# Editing an antibody Fv against a Myxococcales acyl-CoA dehydrogenase

The target is an acyl-CoA dehydrogenase from a Myxococcales bacterium.

Target sequence: MSSEHDISPLARRCERLADDLLIIASESPALDAPPQVVALYGKLREAVAERTGEAPLFAVPRFGAGGGGTYGELALFAGQLAEVSATHAPG

Starting Fv, numbered sequentially along each chain: VH: QVQLVQSGAEVKKPGASVKLSCKASGFTKTIRGLSWVRQAPGQGLEWMGEIRFYKGRTNYAQKFQGRVTITADTSTSTAYMELSSLRSEDTAVYYCAREPNFLEDEDVNNDGPYFGSWGQGTLVTVSS VL: DIQMTQSPSSLSASVGDKVTITCHASQGIEDDLAWYQQKPGKAPKPLIYAADILRSGVPSRFSGGGSGADYTLTISSLQPEDFATYYCQQGYSDPVTFGQGTKVEIK

Co-folded model of the target and the binder:
């Protein structure tokens, strides 16, 4: 019996990151996100991938060594991550 | 430092409504939103709901669904909580509270929400 | 909803004592647990988040531990300013819920 407040904890964390990123991206979408923000995105992506596998995440990139993202890019991809997590969340 | 300042104490009769305010000040440019938490005399803490400023999204604890309305004015970083159909068991101190976000928290690796800043509390007394 | 049960509900201790408070969640919460200190007439003050990460400015005598559904708050050497009520809180799923509190009193 799912409702808005029954979304998976992981999906909720992804939504919260996306919301934070959108606040900044609304004014500064091209500004590079700090490494610790990129790392948080990466941690959440790996957690989602462990639950859903990689197939639903084909359009949701990893940011590797030497690569980062702008706030606009991370906001977009964190939003997609939240949607995948909510659609494929266990339980 | 973000500071949360709440409106003053209220005395209400059963069946009435109360509307409380909570203004965030200080370094508030990126504030995500606010939650409301209450504490009946001698009792523990009870989360009531939240509003996220970006899109005005609300999330209420099921116990309060239908009686609570949380709104916000993002231009002043102020949230409001209205509780209707008051009963004596609604007598409590009502706190607004804010979770840190990655721009102001010293540790971005936060896996779950917690409340880093709290208002001073507003006593609402419901008596006939 | 995830129910949070603290133990003990109250305790009496002397300055210098080691104090341990436990918090049991009705299901696993993956370390999404915070601890708060509250003194009479004051708002709660966050001490620990993510089960074991100390907030900046919180004395090192406070520590958190545990995993899964069972967590602890430890005060290694109780100080006069530590007499207060302590609450745990899960952030794992909505709604956010708190333990019922543990009052630490002077012996």
């Amino acid at each position: 019996m799912s409702s808005e407040h029954d979304i998976s904890p992981l999906a909720r964390r992804c939504e919260r990151l996306a919301d934070d990123l959108l606040i900044i991206a609304s004014e500064s979408p091209a500004l590079d996100a700090p490494p610790q923000v990129v790392a948080l995105y990466g941690k959440l992506r790996e957690a989602v991938a462990e639950r859903t596998g990689e197939a639903p995440l084909f359009a949701v990139p990893r940011f590797g060594a030497g690569g980062g993202g702008t706030y606009g890019e991370l906001a977009l991809f964190a939003g997609q991550l939240a949607e995948v997590s909510a659609t494929h969340a266990p339980g | 430092q973000v500071q949360l300042v709440q409106s003053g104490a209220e005395v209400k009769k059963p069946g009435a409504s109360v509307k409380l305010s909570c203004k965030a000040s200080g370094f508030t440019k990126t504030i995500r939103g606010l939650s409301w938490v209450r504490q009946a005399p001698g009792q523990g803490l009870e989360w009531m709901g939240e509003i996220r400023f970006y899109k005005g999204r609300t999330n209420y604890a099921q116990k309060f669904q239908g009686r609570v309305t949380i709104t916000a004015d993002t231009s002043t970083s102020t949230a409001y909580m209205e509780l209707s159909s008051l009963r004596s068991e609604d007598t409590a101190v009502y706190y607004c509270a804010r979770e840190p976000n990655f721009l102001e928290d010293e540790d971005v690796n936060n896996d779950g929400p917690y409340f880093g800043s709290w208002g001073q509390g507003t006593l609402v007394t419901v008596s006939s | 909803d995830i129910q949070m049960t603290q133990s003990p509900s109250s305790l009496s201790a002397s300055v210098g004592d080691k104090v341990t408070i436990t918090c049991h969640a009705s299901q696993g919460i993956e370390d999404d647990l915070a601890w708060y200190q509250q003194k009479p007439g004051k708002a709660p003050k966050p001490l620990i988040y993510a089960a074991d990460i100390l907030r900046s400015g919180v004395p090192s005598r406070f520590s958190g531990g545990g995993s899964g559904a069972d967590y602890t708050l430890t005060i290694s050497s109780l100080q006069p300013e530590d007499f207060a009520t302590y609450y745990c809180q899960q952030g794992y799923s909505d709604p956010v819920t708190f333990g019922q509190g543990t009052k630490v009193e002077i012996k």

All structures and outcomes here are computed, with each effect judged by comparing predicted interfaces rather than by measurement.

## Heavy-chain T30R+R57T

What happens when T30R+R57T adds an arginine to CDR-H1 and removes one from CDR-H2? The modelled interface fares about the same, so the starting design remains the running best. Heavy-chain position 30 only grazes target I23 with either side chain, while T57 gives up the salt bridge to target D19. That bridge may be dispensable, though the paired edit could mask its loss.

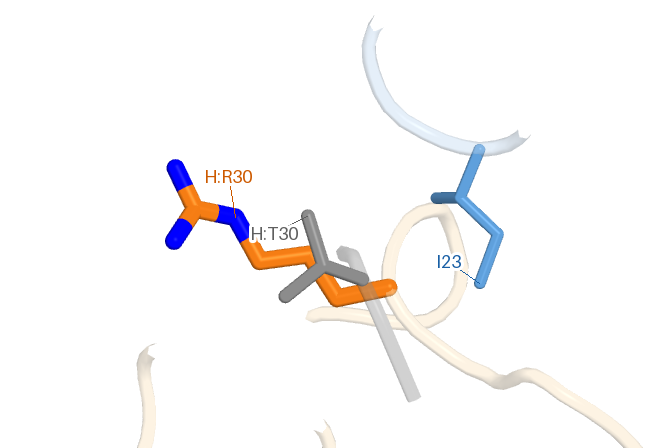
Heavy-chain T30R beside target I23, with the old side chain gray, the new one orange and target residues blue. The close-ups each come from a single predicted structure, whose polar contacts are dashed; the description keeps to bonds found in a majority of the models.

## Heavy-chain K29R

Does it matter which positive side chain occupies this CDR-H1 position? With K29R the calculation shows no clear preference, and lysine stays. Arginine keeps the salt bridge to target E27 and also lies against that residue, apparently to no extra benefit.

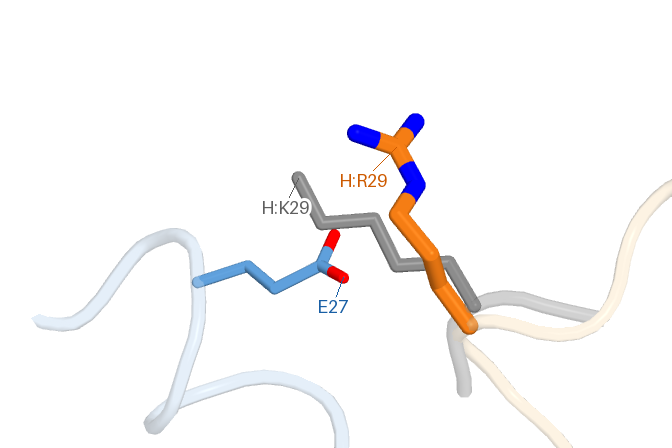
Heavy-chain K29R near target E27, with the old binder overlaid on the new pose.

## Heavy-chain Y54R+G112L

How does Y54R+G112L fare, with a new charge in CDR-H2 and more bulk in CDR-H3? It is predicted to improve binding and becomes the running best. Heavy-chain R54 retains tyrosine's contact with target L22 and adds a salt bridge to target D19, as suits a long side chain with a positive tip. Heavy-chain L112 rests against target R13, where glycine made no lasting contact.

Nearby, heavy-chain R32 and N101 settle against target D19 and D20, respectively. Heavy-chain D111 replaces light-chain D32 as the salt-bridge partner of target R13, and heavy-chain E99 loses its bridge to target R16. This candidate cannot divide the credit between its edits.

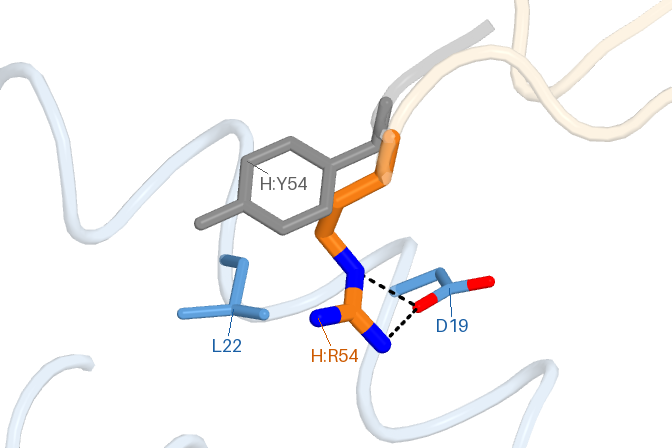
Heavy-chain Y54R near target D19 and L22, with the old binder overlaid on the new pose.

## Heavy-chain P113Y

Can an aromatic ring replace proline in CDR-H3? P113Y is strongly disfavored by the calculation and is dropped. Tyrosine still meets target R16, but heavy-chain R32 loses contact with target D19, and target R13 trades its bridge with heavy-chain D111 for one with light-chain E30. Proline's compact, rigid ring may hold the loop in a shape that its neighbors need.

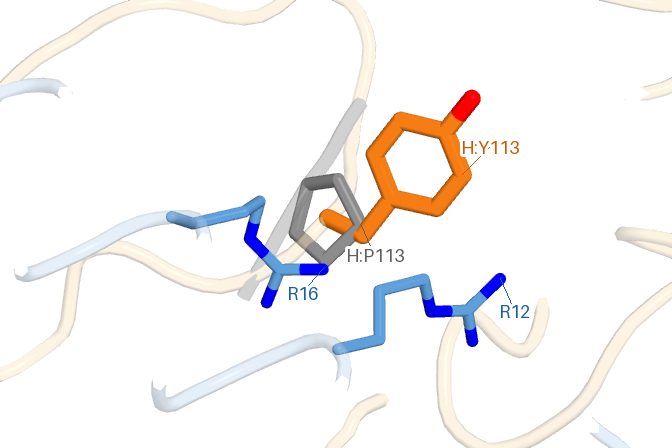
Heavy-chain P113Y with target R12 and R16.

## Heavy-chain N101D

What does a negative charge do at this CDR-H3 position? With N101D the modelled interface deteriorates, so asparagine stays. Its contact with target D20 disappears, plausibly because the acidic side chains repel. Heavy-chain R32 also stops resting against target R16 and D19, although heavy-chain E99 regains its bridge to target R16.

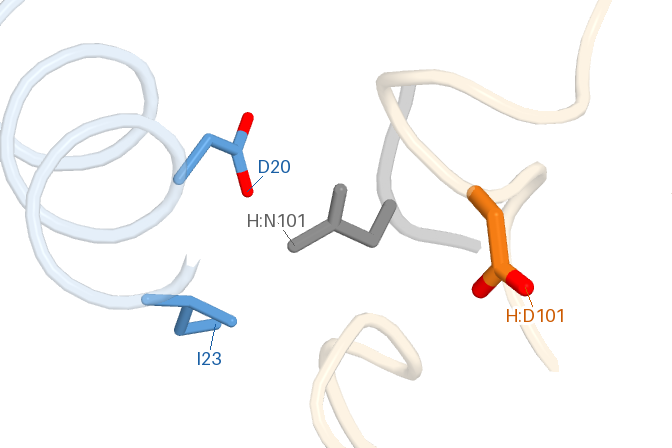
Heavy-chain N101D with target D20 and I23.

## Heavy-chain L112T

Will a smaller, polar residue serve in place of the CDR-H3 leucine? L112T is predicted to impair binding and is set aside. Leucine lies against target R13, whose long side chain offers a nonpolar stem, whereas threonine keeps no consistent hold on the target. Leucine's own contact therefore seems to matter.

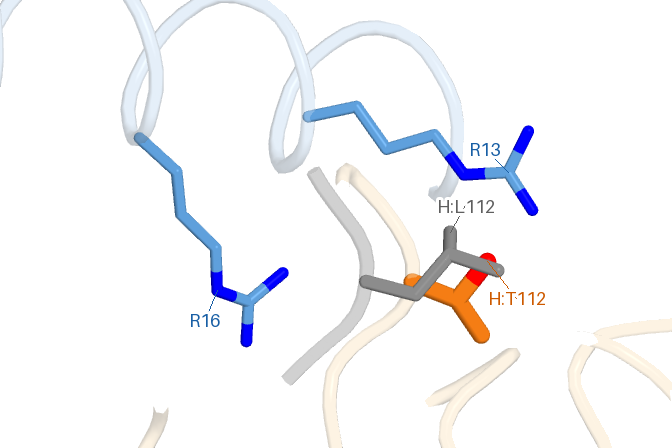
Heavy-chain L112T with target R13 and R16.

## Heavy-chain R32D+L112F

What follows from R32D+L112F, a charge reversal in CDR-H1 with an aromatic ring in CDR-H3? The modelled interface deteriorates sharply, and neither edit is kept. The model cannot place this binder reliably, so its new contacts are unknown. Heavy-chain R32 sat near the like-charged target R16, but it also bridged to target D20 and touched D19, both of which could repel an aspartate. Phenylalanine might also crowd leucine's site at target R13, and the two effects cannot be separated.

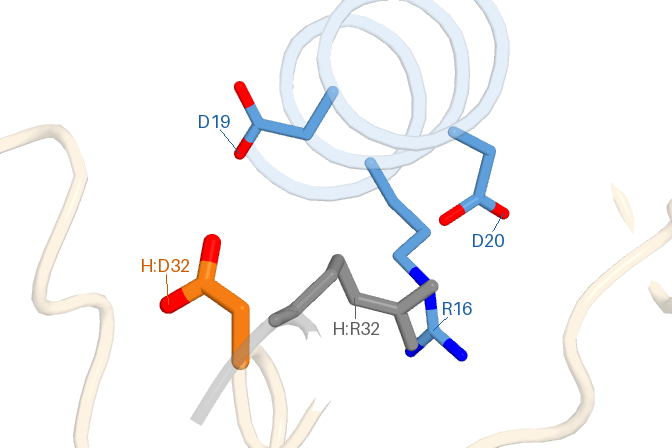
Heavy-chain R32D with target R16, D19 and D20.

## Heavy-chain K29F

Could a hydrophobic ring stand in for the CDR-H1 lysine? The calculation disfavors K29F, leaving the running best unchanged. The salt bridge to target E27 vanishes, phenylalanine finds no lasting partner, and the binder repositions. Heavy-chain I31 now meets target D20 and I23, but heavy-chain R54 leaves target L22 and heavy-chain R32 loses contacts too. The bridge may help anchor the binder's orientation.

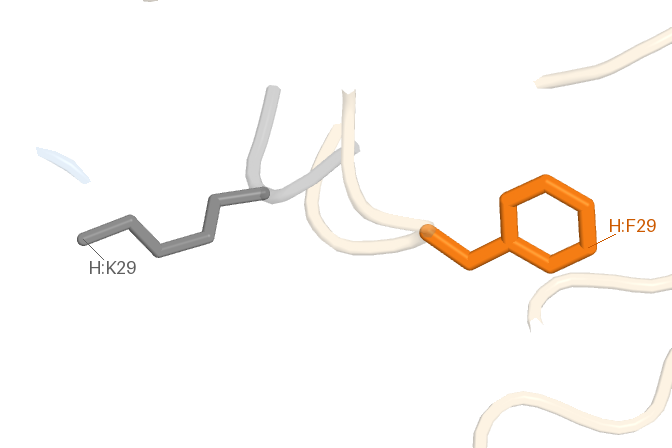
Heavy-chain K29F, with the old binder overlaid on the new pose and no target residue close enough to draw.

## Heavy-chain D111Q + light-chain D94T

What if CDR-H3 and CDR-L3 each give up an acid, through heavy-chain D111Q + light-chain D94T? Predicted binding is essentially unchanged, and the candidate is not adopted. Heavy-chain Q111 stays against target L40 but loses the bridge to target R13. Light-chain T94 stays against target R12, also without a bridge. Either these charge pairs contribute little or the edits offset each other.

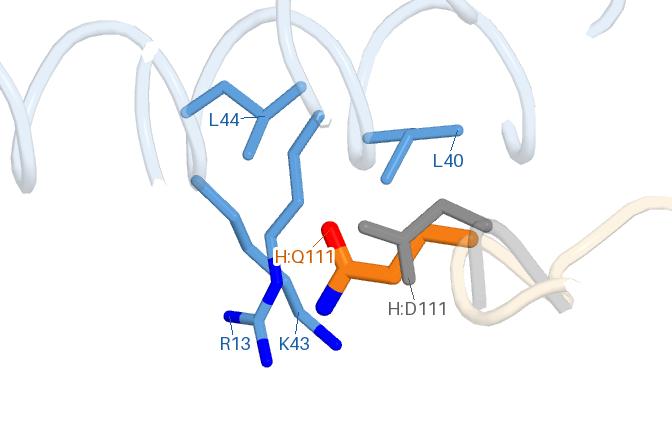
Heavy-chain D111Q with target R13, L40, K43 and L44.

## Heavy-chain V108T+L112P

How does CDR-H3 take the added hydroxyl and backbone constraint of V108T+L112P? The pair is predicted to impair binding severely and is discarded. Heavy-chain T108 only brushes target Q36, where valine sat snugly. Heavy-chain P112 leaves target R13 and just skims R16. Lost packing and a distorted loop could both contribute, but neither edit is tested alone.

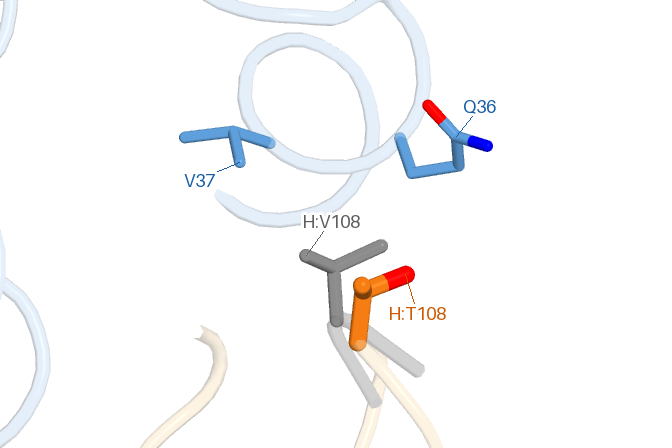
Heavy-chain V108T with target Q36 and V37.

## Heavy-chain R52K

Is lysine equivalent to arginine at this CDR-H2 position? R52K is disfavored by the calculation, so arginine stays. The salt bridge to target D19 dwindles to a faint contact. Arginine's longer reach and broad charged tip probably suit that bridge, despite the like charge of target R16 nearby.

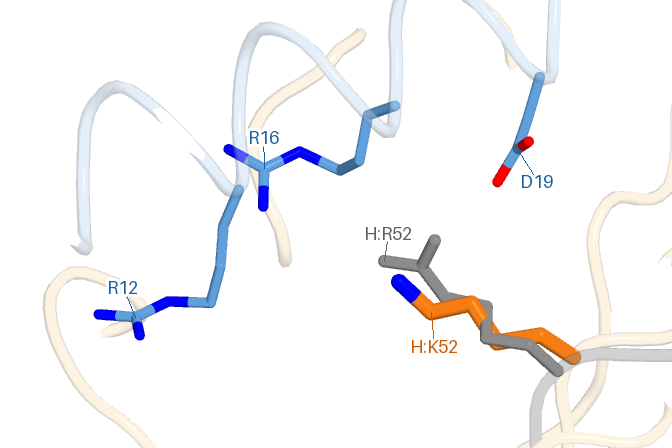
Heavy-chain R52K with target R12, R16 and D19.

## Heavy-chain L112I

Does swapping leucine for its isomer make a difference? The modelled interface deteriorates with L112I, and leucine is retained. Isoleucine fails to maintain the contact with target R13. Like threonine, it branches next to the backbone, which suggests that shape matters here beyond hydrophobicity.

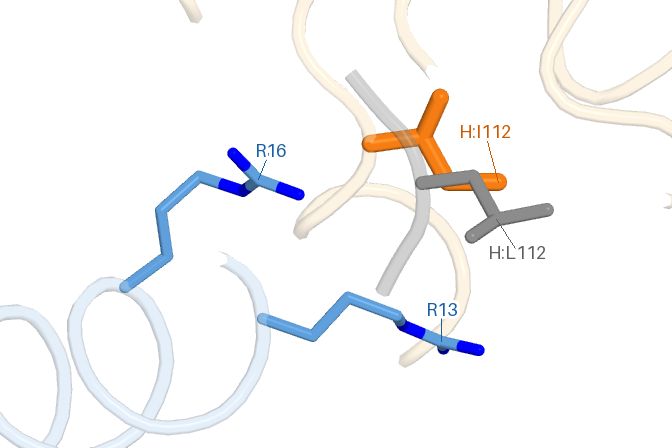
Heavy-chain L112I with target R13 and R16.

## Heavy-chain R52Y+P113I

What comes of R52Y+P113I, which puts a ring in CDR-H2 and a branched side chain in CDR-H3? The calculation heavily disfavors it, and the running best stands. Both new residues lie against target R16, but the bridge from heavy-chain position 52 to target D19 is gone, and light-chain Y92 leaves target P9. New bridges from heavy-chain E99 and D111 to target R16 and K43, respectively, do not compensate. As with P113Y, losing proline may contribute.

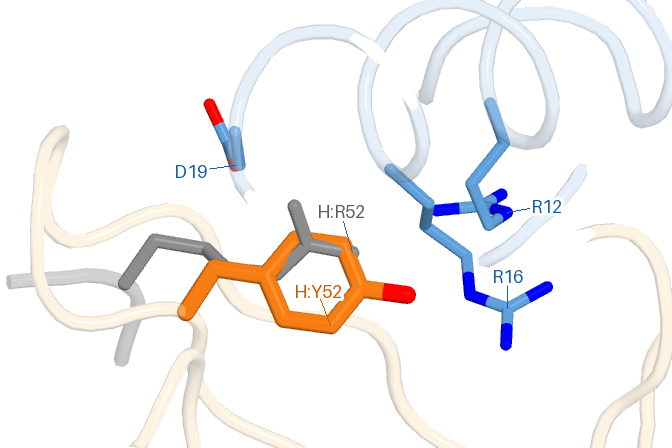
Heavy-chain R52Y with target R12, R16 and D19.

## Heavy-chain R52Y+L112I

And how does the same tyrosine fare in R52Y+L112I? This candidate is predicted to impair binding and is not carried forward. Heavy-chain Y52 now rests against target E15 instead of bridging to D19, and heavy-chain I112 again lacks a lasting contact. Since L112I is disfavored alone, tyrosine's share is uncertain, but it offers no rescue.

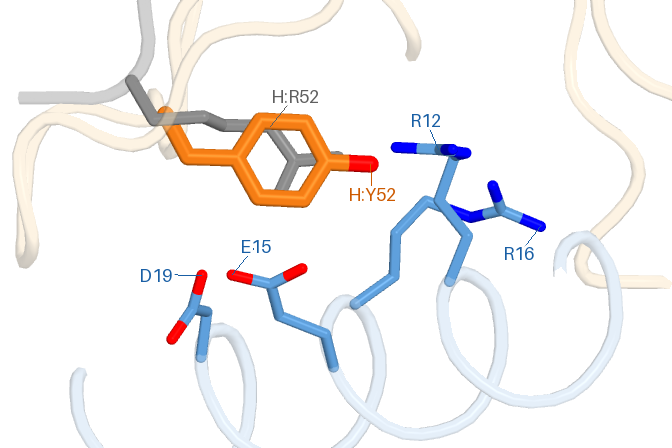
Heavy-chain R52Y with target R12, E15, R16 and D19.

## Heavy-chain K29R

What does K29R do now that the running best carries Y54R+G112L? The modelled interface deteriorates, so lysine stays. Arginine still bridges to target E27, and heavy-chain V108 gains contact with target L40, so the contacts do not explain the decline. An edit that is neutral in one background need not be neutral in another.

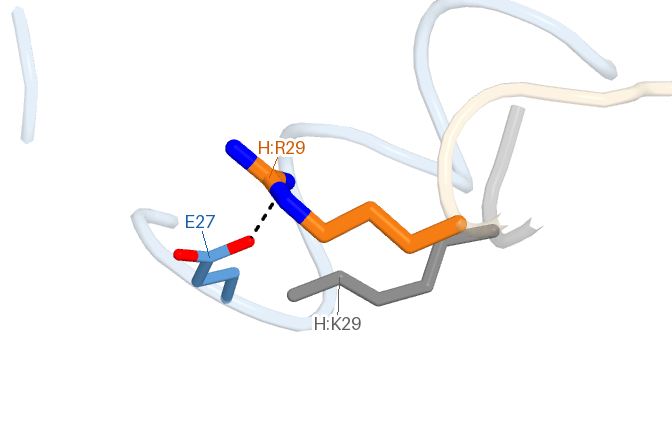
Heavy-chain K29R with target E27.

## Light-chain D94S

How does a small, uncharged residue fare in CDR-L3? D94S is favored by the calculation and joins the running best. Serine gives up aspartate's salt bridge to target R12 and contacts it only lightly, while heavy-chain R57 gains a bridge to target E4. The local contacts do not explain the gain, though it fits the earlier hint from D94T that this charge is dispensable.

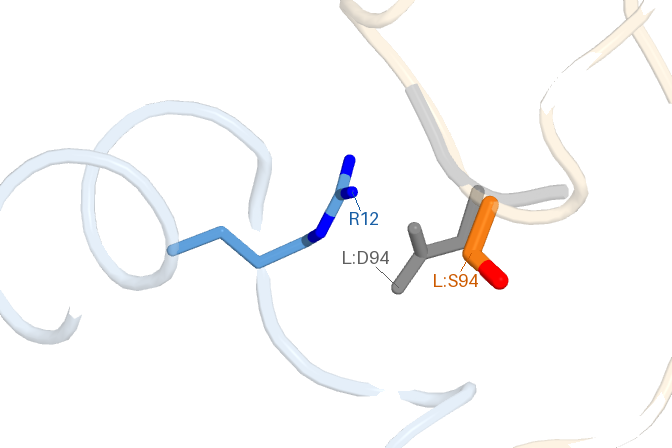
Light-chain D94S with target R12.

## Heavy-chain N101I

What happens when the CDR-H3 asparagine turns hydrophobic? With N101I the modelled interface improves, and this candidate becomes the running best. Isoleucine keeps the contact with target D20 and extends to I23, although heavy-chain R57 loses its bridge to target E4. Taken with N101D, this suggests that the site suits a side chain that can cover nonpolar surface without bringing negative charge to target D20.

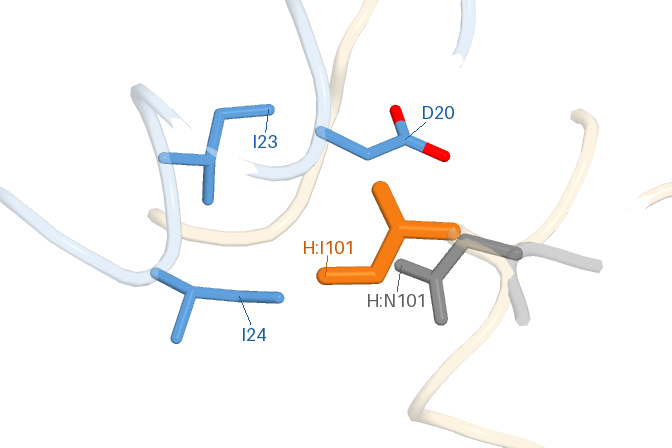
Heavy-chain N101I with target D20, I23 and I24.

## What the predictions favor against this target

The best design overall carries heavy-chain Y54R+N101I+G112L and light-chain D94S. It is predicted to bind far better than the starting design, with moderate confidence in the modelled interface.

Final sequence: VH: QVQLVQSGAEVKKPGASVKLSCKASGFTKTIRGLSWVRQAPGQGLEWMGEIRFRKGRTNYAQKFQGRVTITADTSTSTAYMELSSLRSEDTAVYYCAREPIFLEDEDVNNDLPYFGSWGQGTLVTVSS VL: DIQMTQSPSSLSASVGDKVTITCHASQGIEDDLAWYQQKPGKAPKPLIYAADILRSGVPSRFSGGGSGADYTLTISSLQPEDFATYYCQQGYSSPVTFGQGTKVEIK

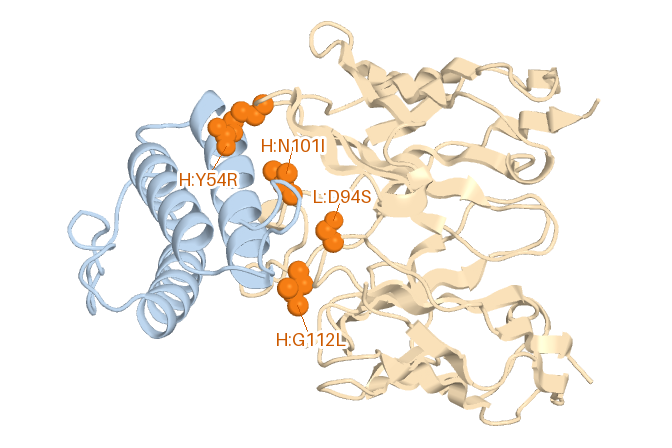
The whole final complex, with the target pale blue, the binder pale orange and side chains that differ from the start as orange spheres.

The predictions favor positive side chains facing the target's helical acids. Heavy-chain R32 pairs with target D20, heavy-chain R52 and R54 with target D19, and heavy-chain K29 with target E27. Heavy-chain R57 ends up bridging to target E15, but its partners vary and it appears less essential.

In CDR-H3 they favor well-fitted nonpolar residues: I101 against target D20 and I23, L112 against target R13, and P113 against target R16. Heavy-chain F102 and L103 cover the hydrophobic patch around target L17, L21, I24, V37 and L40, though neither is tested by an edit. Heavy-chain V108 adds contact with target Q36.

On the light chain, the G91 backbone hydrogen-bonds to target R12, Y92 meets target P9, and serine is preferred to aspartate at position 94. Not every salt bridge is worth preserving.

On the heavy chain, the calculations advise against an acid at position 101 and against replacing K29, R52, L112 or P113. At positions 29, 52 and 112, even a close chemical relative can impair predicted binding.